The target was the bacterial large ribosomal subunit protein bL17: MRHRVKTKSFHRPKEQREALFVNLAIALIEHGKIETTVQKAKALRPFVEKLVTLAKKETVAARRLLNARLRNNTKAATKLFKEIAPLLKERNGGYTRIYKLDKRRRGDDAQMAIIEFVEHPDKE

The starting design was a 75-residue minibinder with three helices: NEEEELALFAGNPRLQRLQRRLRRLLRRFSRAVSAAKAREGGPSPEQVAEIARIWRAADGVFSQMAEEAEEEERQ

Predicted complex (target, then binder):
Amino acid sequence: MRHRVKTKSFHRPKEQREALFVNLAIALIEHGKIETTVQKAKALRPFVEKLVTLAKKETVAARRLLNARLRNNTKAATKLFKEIAPLLKERNGGYTRIYKLDKRRRGDDAQMAIIEFVEHPDKE
Amino acid sequence: NEEEELALFAGNPRLQRLQRRLRRLLRRFSRAVSAAKAREGGPSPEQVAEIARIWRAADGVFSQMAEEAEEEERQ
């Protein structure tokens, strides 16, 4: 049996997942690297790399879409557009890297990792 | 904005509560990181510890939200 009319069935879980990852993406953009679980780092990577691809375009439309995807966090969008993407201009993908850490988070014993931009203005 | 973010979780009060908490933690994280970057001579041990504590809390809230969202999908 299938409920076709529920508003939460097809688009809300995807939008909710994106909203959750926006929070992590903002932290990654601002800090250059974050520590999280391997599972979350691997899920975050394609989302962030699509944002970088968008930021590498030099159009008003791309800037507006970037702001929308970051839920109007203009500080993070501006940093990605003006500071990070230029450092990644010559790359075609591979904008982030993930390192597994030899430690686990208490509570759920999840494998921890660092996800970071391969280039970022605050490195070093 | 906050109102638009909470509307994404309409119908799930727990996700809305967690989103509010996550937003507060991420604002504190951003401020702590900015303060540490501004310090002459680099971050103090106290700043490093504070940043780590705030981040661990935020990452934990994110995990709770992801679990709650997956439970909702199964329903």

The site on bL17 ran along a helix bearing the nonpolar residues Leu20, Phe21, Leu24 and Ala27, with polar Asn23 among them. A strand containing Ile34 lay nearby, as did the charged residues Arg17, Glu30, Lys40 and Arg105. All structures and outcomes described here were computed predictions, and none was tested by experiment. Each design was compared with the best one so far, called the template.

The first design carried D59Y in helix 3. The starting binder could not be placed reliably on the target, so Asp59 had no assignable partners. The variant was a poorer predicted binder and was dropped. Its placement was also uncertain, leaving the result without a structural explanation.

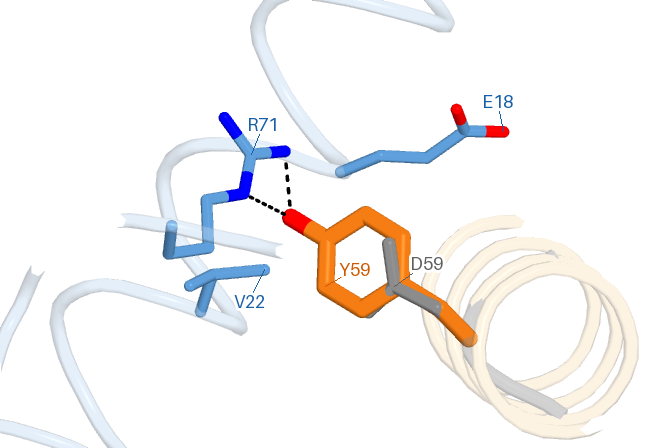
D59Y near target Glu18, Val22 and Arg71, with the old binder overlaid on the new pose (old side chain gray, new one orange, target residues blue). These views use one predicted model apiece and draw its polar contacts as dashes; the text goes by what most predictions agree on, which may be fewer bonds.

F9M replaced a phenylalanine in the binder's loop, likewise without known contacts, with flexible methionine. This substitution was expected to reduce affinity and was not kept. No dependable binding mode emerged to show why.

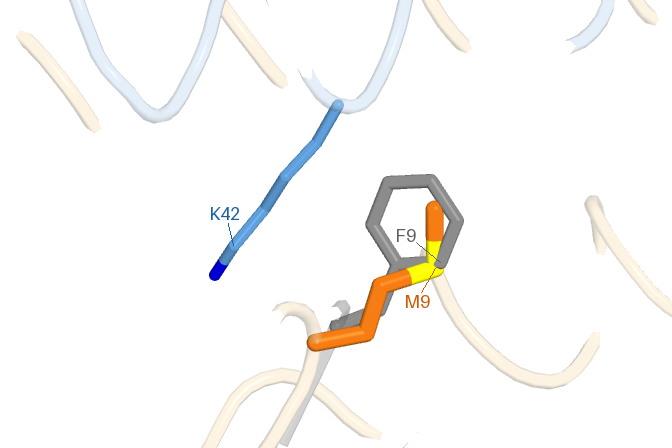
F9M near target Lys42, with the old binder overlaid on the new pose.

L8I+G11L+D59H altered two loop residues and the helix 3 aspartate, none of which had defined partners. The result was a poorer predicted binder, so the starting design remained the template. The complex was still unresolved, and no single substitution could be blamed.

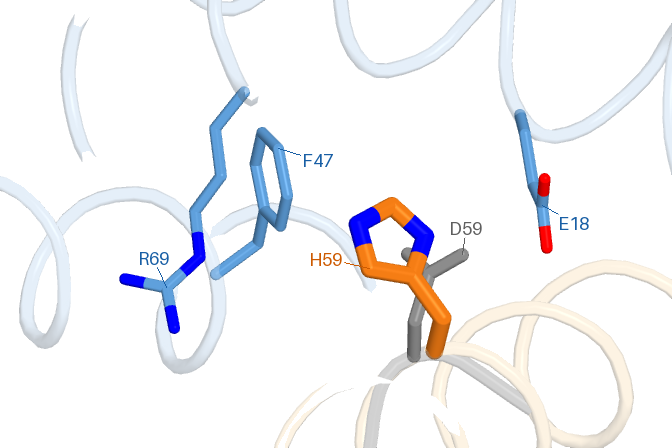
D59H near target Glu18, Phe47 and Arg69, with the old binder overlaid on the new pose.

A66W put a large indole on helix 3 in place of an alanine whose surroundings were unknown. It was expected to enhance affinity greatly, and this design became the template. The binder now took a defined position, with Trp66 against target Arg17, Leu20 and Phe21. The broad ring probably anchored it by covering nonpolar surface that a methyl group could not reach.

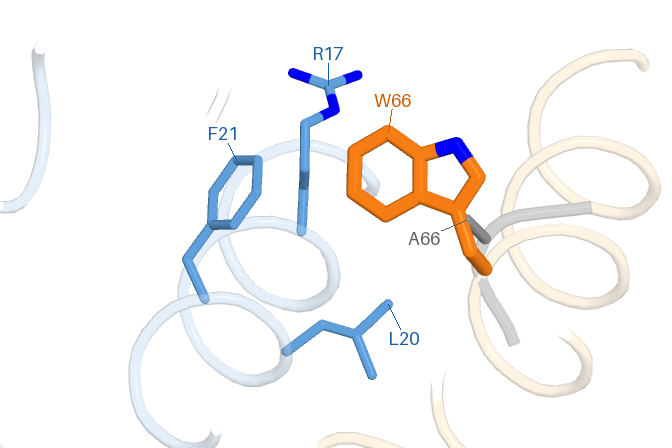
A66W with target Arg17, Leu20 and Phe21.

L8P changed a loop leucine that rested against target Arg71 and hydrogen-bonded through its backbone to target Gln16. The design was a far better predicted binder and was carried forward. Pro8 contacted target Glu15, Ala19 and Arg71, and the backbone hydrogen bond moved to target Arg12. Because proline restricts backbone rotation, it may have held the loop in a shape suited to this surface.

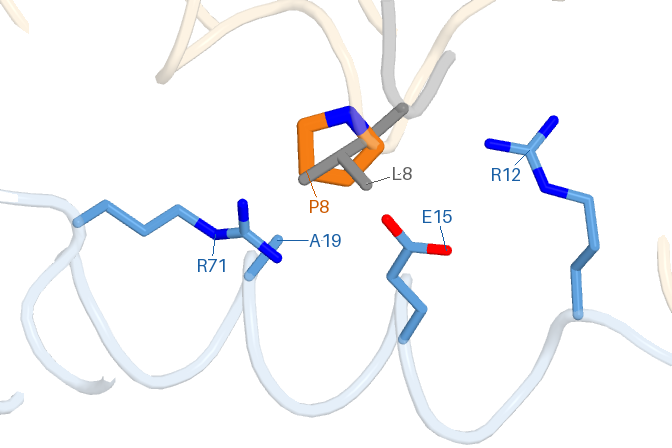
L8P with target Arg12, Glu15, Ala19 and Arg71.

Next came F9Y+R23F+A69M. In the template, Phe9 lay against target Gln16, Ala19 and Leu20, Arg23 grazed target Asn23, Ile26 and Asn73, and Ala69 just reached target Gln16 and Leu20. Predicted affinity hardly changed, and the template stayed. Tyr9 hydrogen-bonded to the target backbone at Gln16 and Leu20, while Met69 met target Gln16, Arg17 and Leu20. However, Phe23 found no stable partner, and binder Gln19 lost its hydrogen bond to target Asn23, so gains and losses may have cancelled.

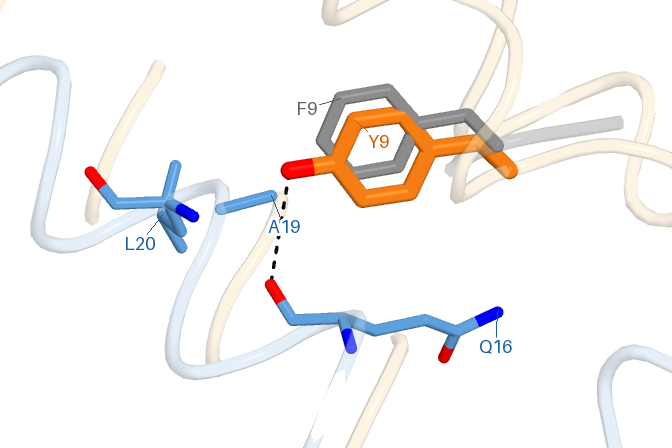
F9Y with target Gln16, Ala19 and Leu20.

P8I+L26N+W55Y replaced the loop proline and two helical residues. Leu26 had contacted target Asn23, while Trp55 had covered target Leu24, Ala27, Ile34 and Glu35, hydrogen-bonding to the backbone of the last. A large reduction in affinity was expected, and the design was discarded. It no longer had a reliable position on the target. A looser loop, lost nonpolar contact and a smaller ring could each have contributed.

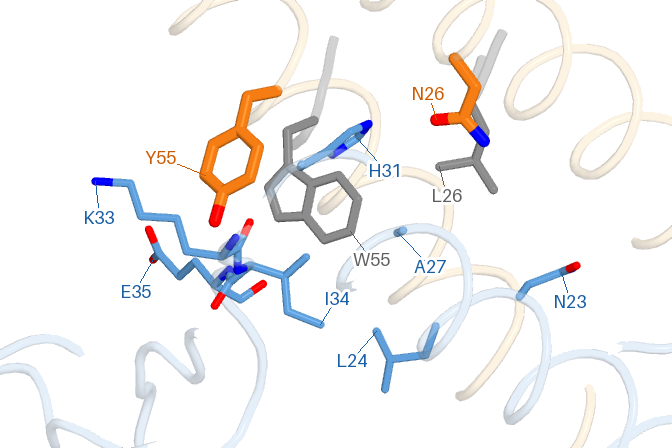
W55Y and L26N with target Asn23, Leu24, Ala27, His31, Lys33, Ile34 and Glu35.

W55T changed only that tryptophan, which had bridged the target's helix and strand. This made a much poorer predicted binder, so Trp55 was retained. Thr55 touched just target His31, and the binder shifted. Its Phe29 and Phe62 found new contacts, but its Leu26, Ser30 and Val33 lost theirs with target Asn23, Glu30 and His31, respectively. Threonine was probably too small to replace the indole that held this arrangement in register.

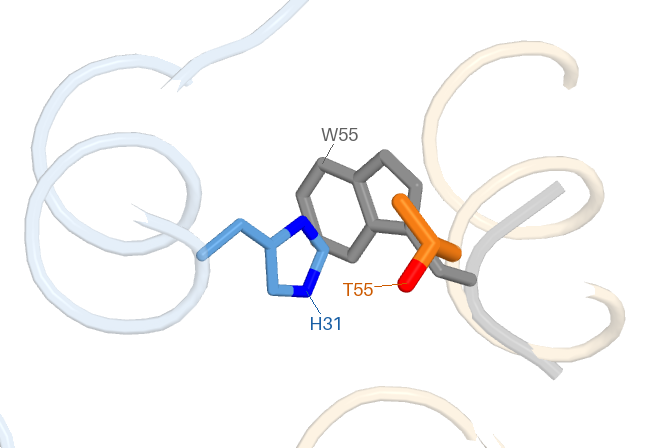
W55T near target His31, with the old binder overlaid on the new pose.

A7Q+F9A+K37I involved Ala7, whose backbone bonded to target Arg12, the loop phenylalanine beside target Gln16, Ala19 and Leu20, and Lys37, which formed a salt bridge with target Asp122 while lying near target Lys79. The combination was expected to reduce affinity sharply and was set aside. No trustworthy complex remained. Loss of the ring or the salt bridge was a plausible cause, although the three effects could not be separated.

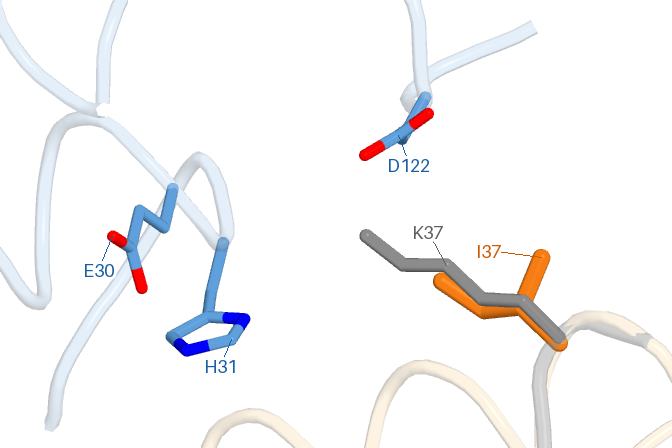
K37I near target Glu30, His31 and Asp122, with the variant overlaid on the template's pose.

F29Y added a hydroxyl to a helix 2 ring that leaned on target His31. Modelled affinity was essentially unchanged, and the template kept Phe29. Tyr29 made the same contact, suggesting that the ring mattered more than the hydroxyl. Elsewhere, binder Lys37 lost its packing against target Asp122.

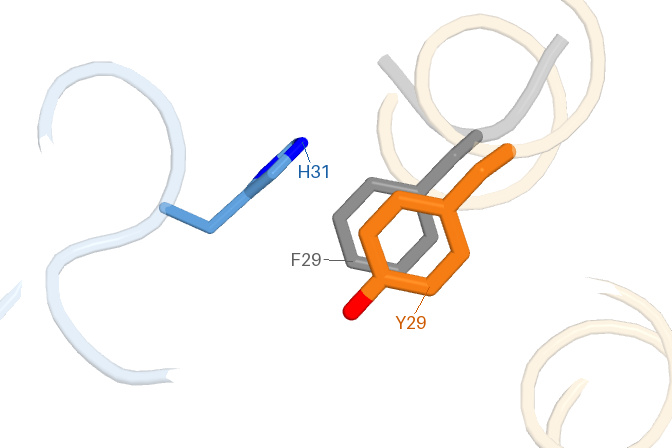
F29Y with target His31.

A69I enlarged the alanine that only brushed target Gln16 and Leu20. The variant was neither a better nor a poorer predicted binder and was not adopted. Ile69 reached target Pro13, Gln16 and Arg17, but binder Phe9 and Lys37 no longer packed against target Leu20 and Asp122, respectively, which perhaps offset the gain.

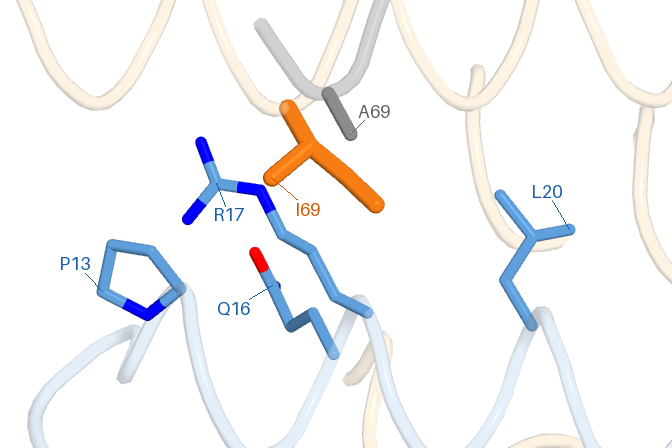
A69I with target Pro13, Gln16, Arg17 and Leu20.

S34R placed a positive charge on helix 2, where serine had made no lasting contact with the target. Little effect on affinity was expected, and the template again stayed. Arg34 lay near the like charge of target Lys75, which presumably offered it nothing favorable.

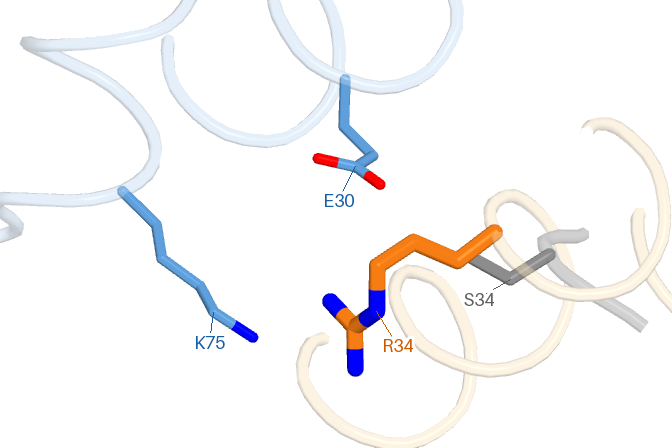
S34R with target Glu30 and Lys75.

L22A+S34R+A69I combined the previous two substitutions with shortening of Leu22, a helix 2 residue that had pressed against target Asn23. Together they were expected to enhance affinity greatly, and all three entered the template. Ala22 only skimmed target Asn23, Arg34 formed a salt bridge with target Glu30 despite remaining near Lys75, and Ile69 contacted target Gln16 and Arg17. Target Asn23 gained a hydrogen bond from binder Arg23 and contact with binder Phe62. Binder Trp66 also reached target Ala43, although Phe9 lost touch with target Leu20. Removing the leucine's bulk may have let the helices settle more closely, but L22A was never examined alone, so the gain could have required the combination.

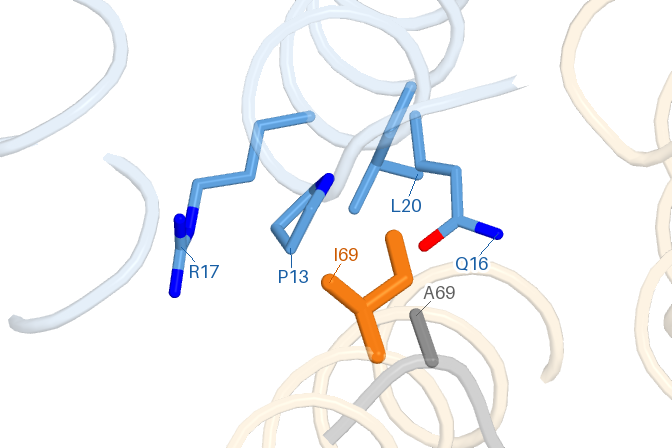
A69I within the triple substitution, with target Pro13, Gln16, Arg17 and Leu20.

L15E+L26E+F29S made three helix 2 positions polar. Leu15 had lightly touched target Gln16, Leu26 had met target Asn23 and Ala27, and Phe29 had met target Ala27 and His31. This design was a far poorer predicted binder and was rejected. It could not be placed with confidence, probably because charged or small polar groups were ill suited to covering the surface around target Ala27. The share of each substitution was unknown.

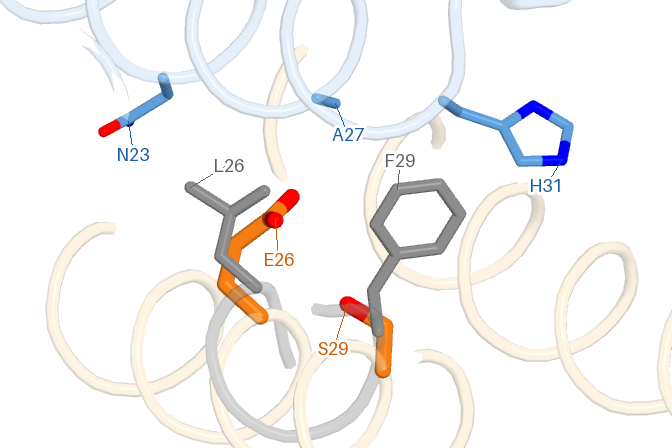
L26E and F29S near target Asn23, Ala27 and His31, with the variant overlaid on the template's pose.

P8Q exchanged the loop proline, now resting on target Ala19 and Arg71, for glutamine. Reduced affinity was expected, so Pro8 stayed. Gln8 kept both partners and binder Ile69 gained contact with target Pro13, but binder Arg23 lost its hydrogen bond to target Asn23. As in the comparison with leucine, proline's advantage seemed to lie in backbone restraint.

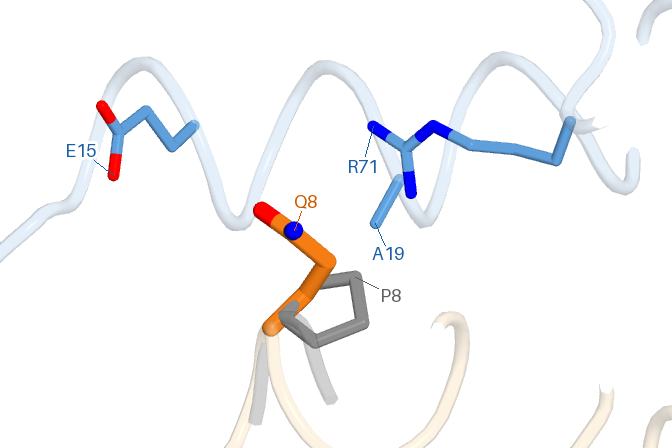
P8Q with target Glu15, Ala19 and Arg71.

E70D shortened an acidic residue on helix 3 that had made only marginal contact with target Gln39. Predicted affinity remained about the same, and the substitution was not kept. Asp70 formed a salt bridge with target Arg17, and binder Ile69 reached target Pro13. These added contacts did not explain the lack of change, although salt bridges exposed to water often contribute little.

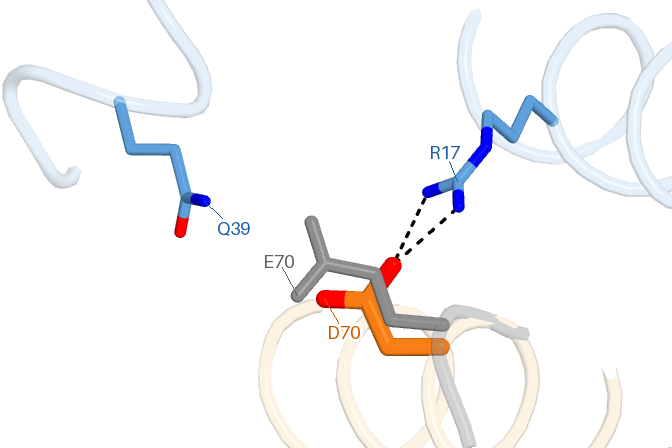
E70D with target Arg17 and Gln39.

The best design of the series carried L8P+L22A+S34R+A66W+A69I. It was a far better predicted binder than the start, with a confidently modelled interface, and had this sequence: NEEEELAPFAGNPRLQRLQRRARRLLRRFSRAVRAAKAREGGPSPEQVAEIARIWRAADGVFSQMWEEIEEEERQ

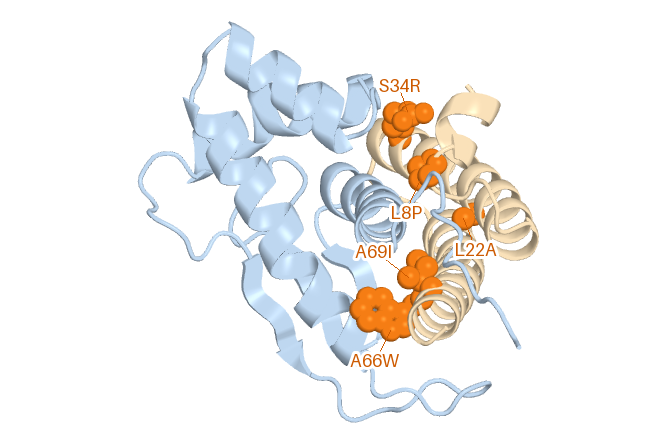
The final complex, with the target pale blue, the binder pale orange and side chains that differ from the start as orange spheres.

Overall, the predictions favored a binder with two large aromatic anchors on helix 3. Trp55 covered target Leu24, Ala27 and Ile34, while Trp66 covered target Leu20, Phe21, Gln39, Lys40 and Ala43. A small residue was strongly disfavored at either position. In the binder's loop, proline was preferred at position 8 over leucine or glutamine, with Phe9 beside it on target Gln16 and Ala19. Helix 2 appeared to need nonpolar Leu26 and an aromatic residue at 29, either phenylalanine or tyrosine, although evidence for needing hydrophobic groups at 9, 26 and 29 came only from combined substitutions. Small Ala22, basic Arg34 and branched Ile69 were favored as a set.

Other modelled contacts completed the interface, though their individual worth was not established. Binder Phe62 and Met65 lay on target Leu20, and binder Gln19 and Arg23 hydrogen-bonded to target Asn23. Charges were complementary: binder Asp59 paired with target Lys40 and Arg105, Lys37 with target Asp122, and Glu73 with target Arg17. The predictions argued against shrinking the anchors, loosening the loop or making the contact face of helix 2 polar, and gave little reward for an isolated extra contact at the rim.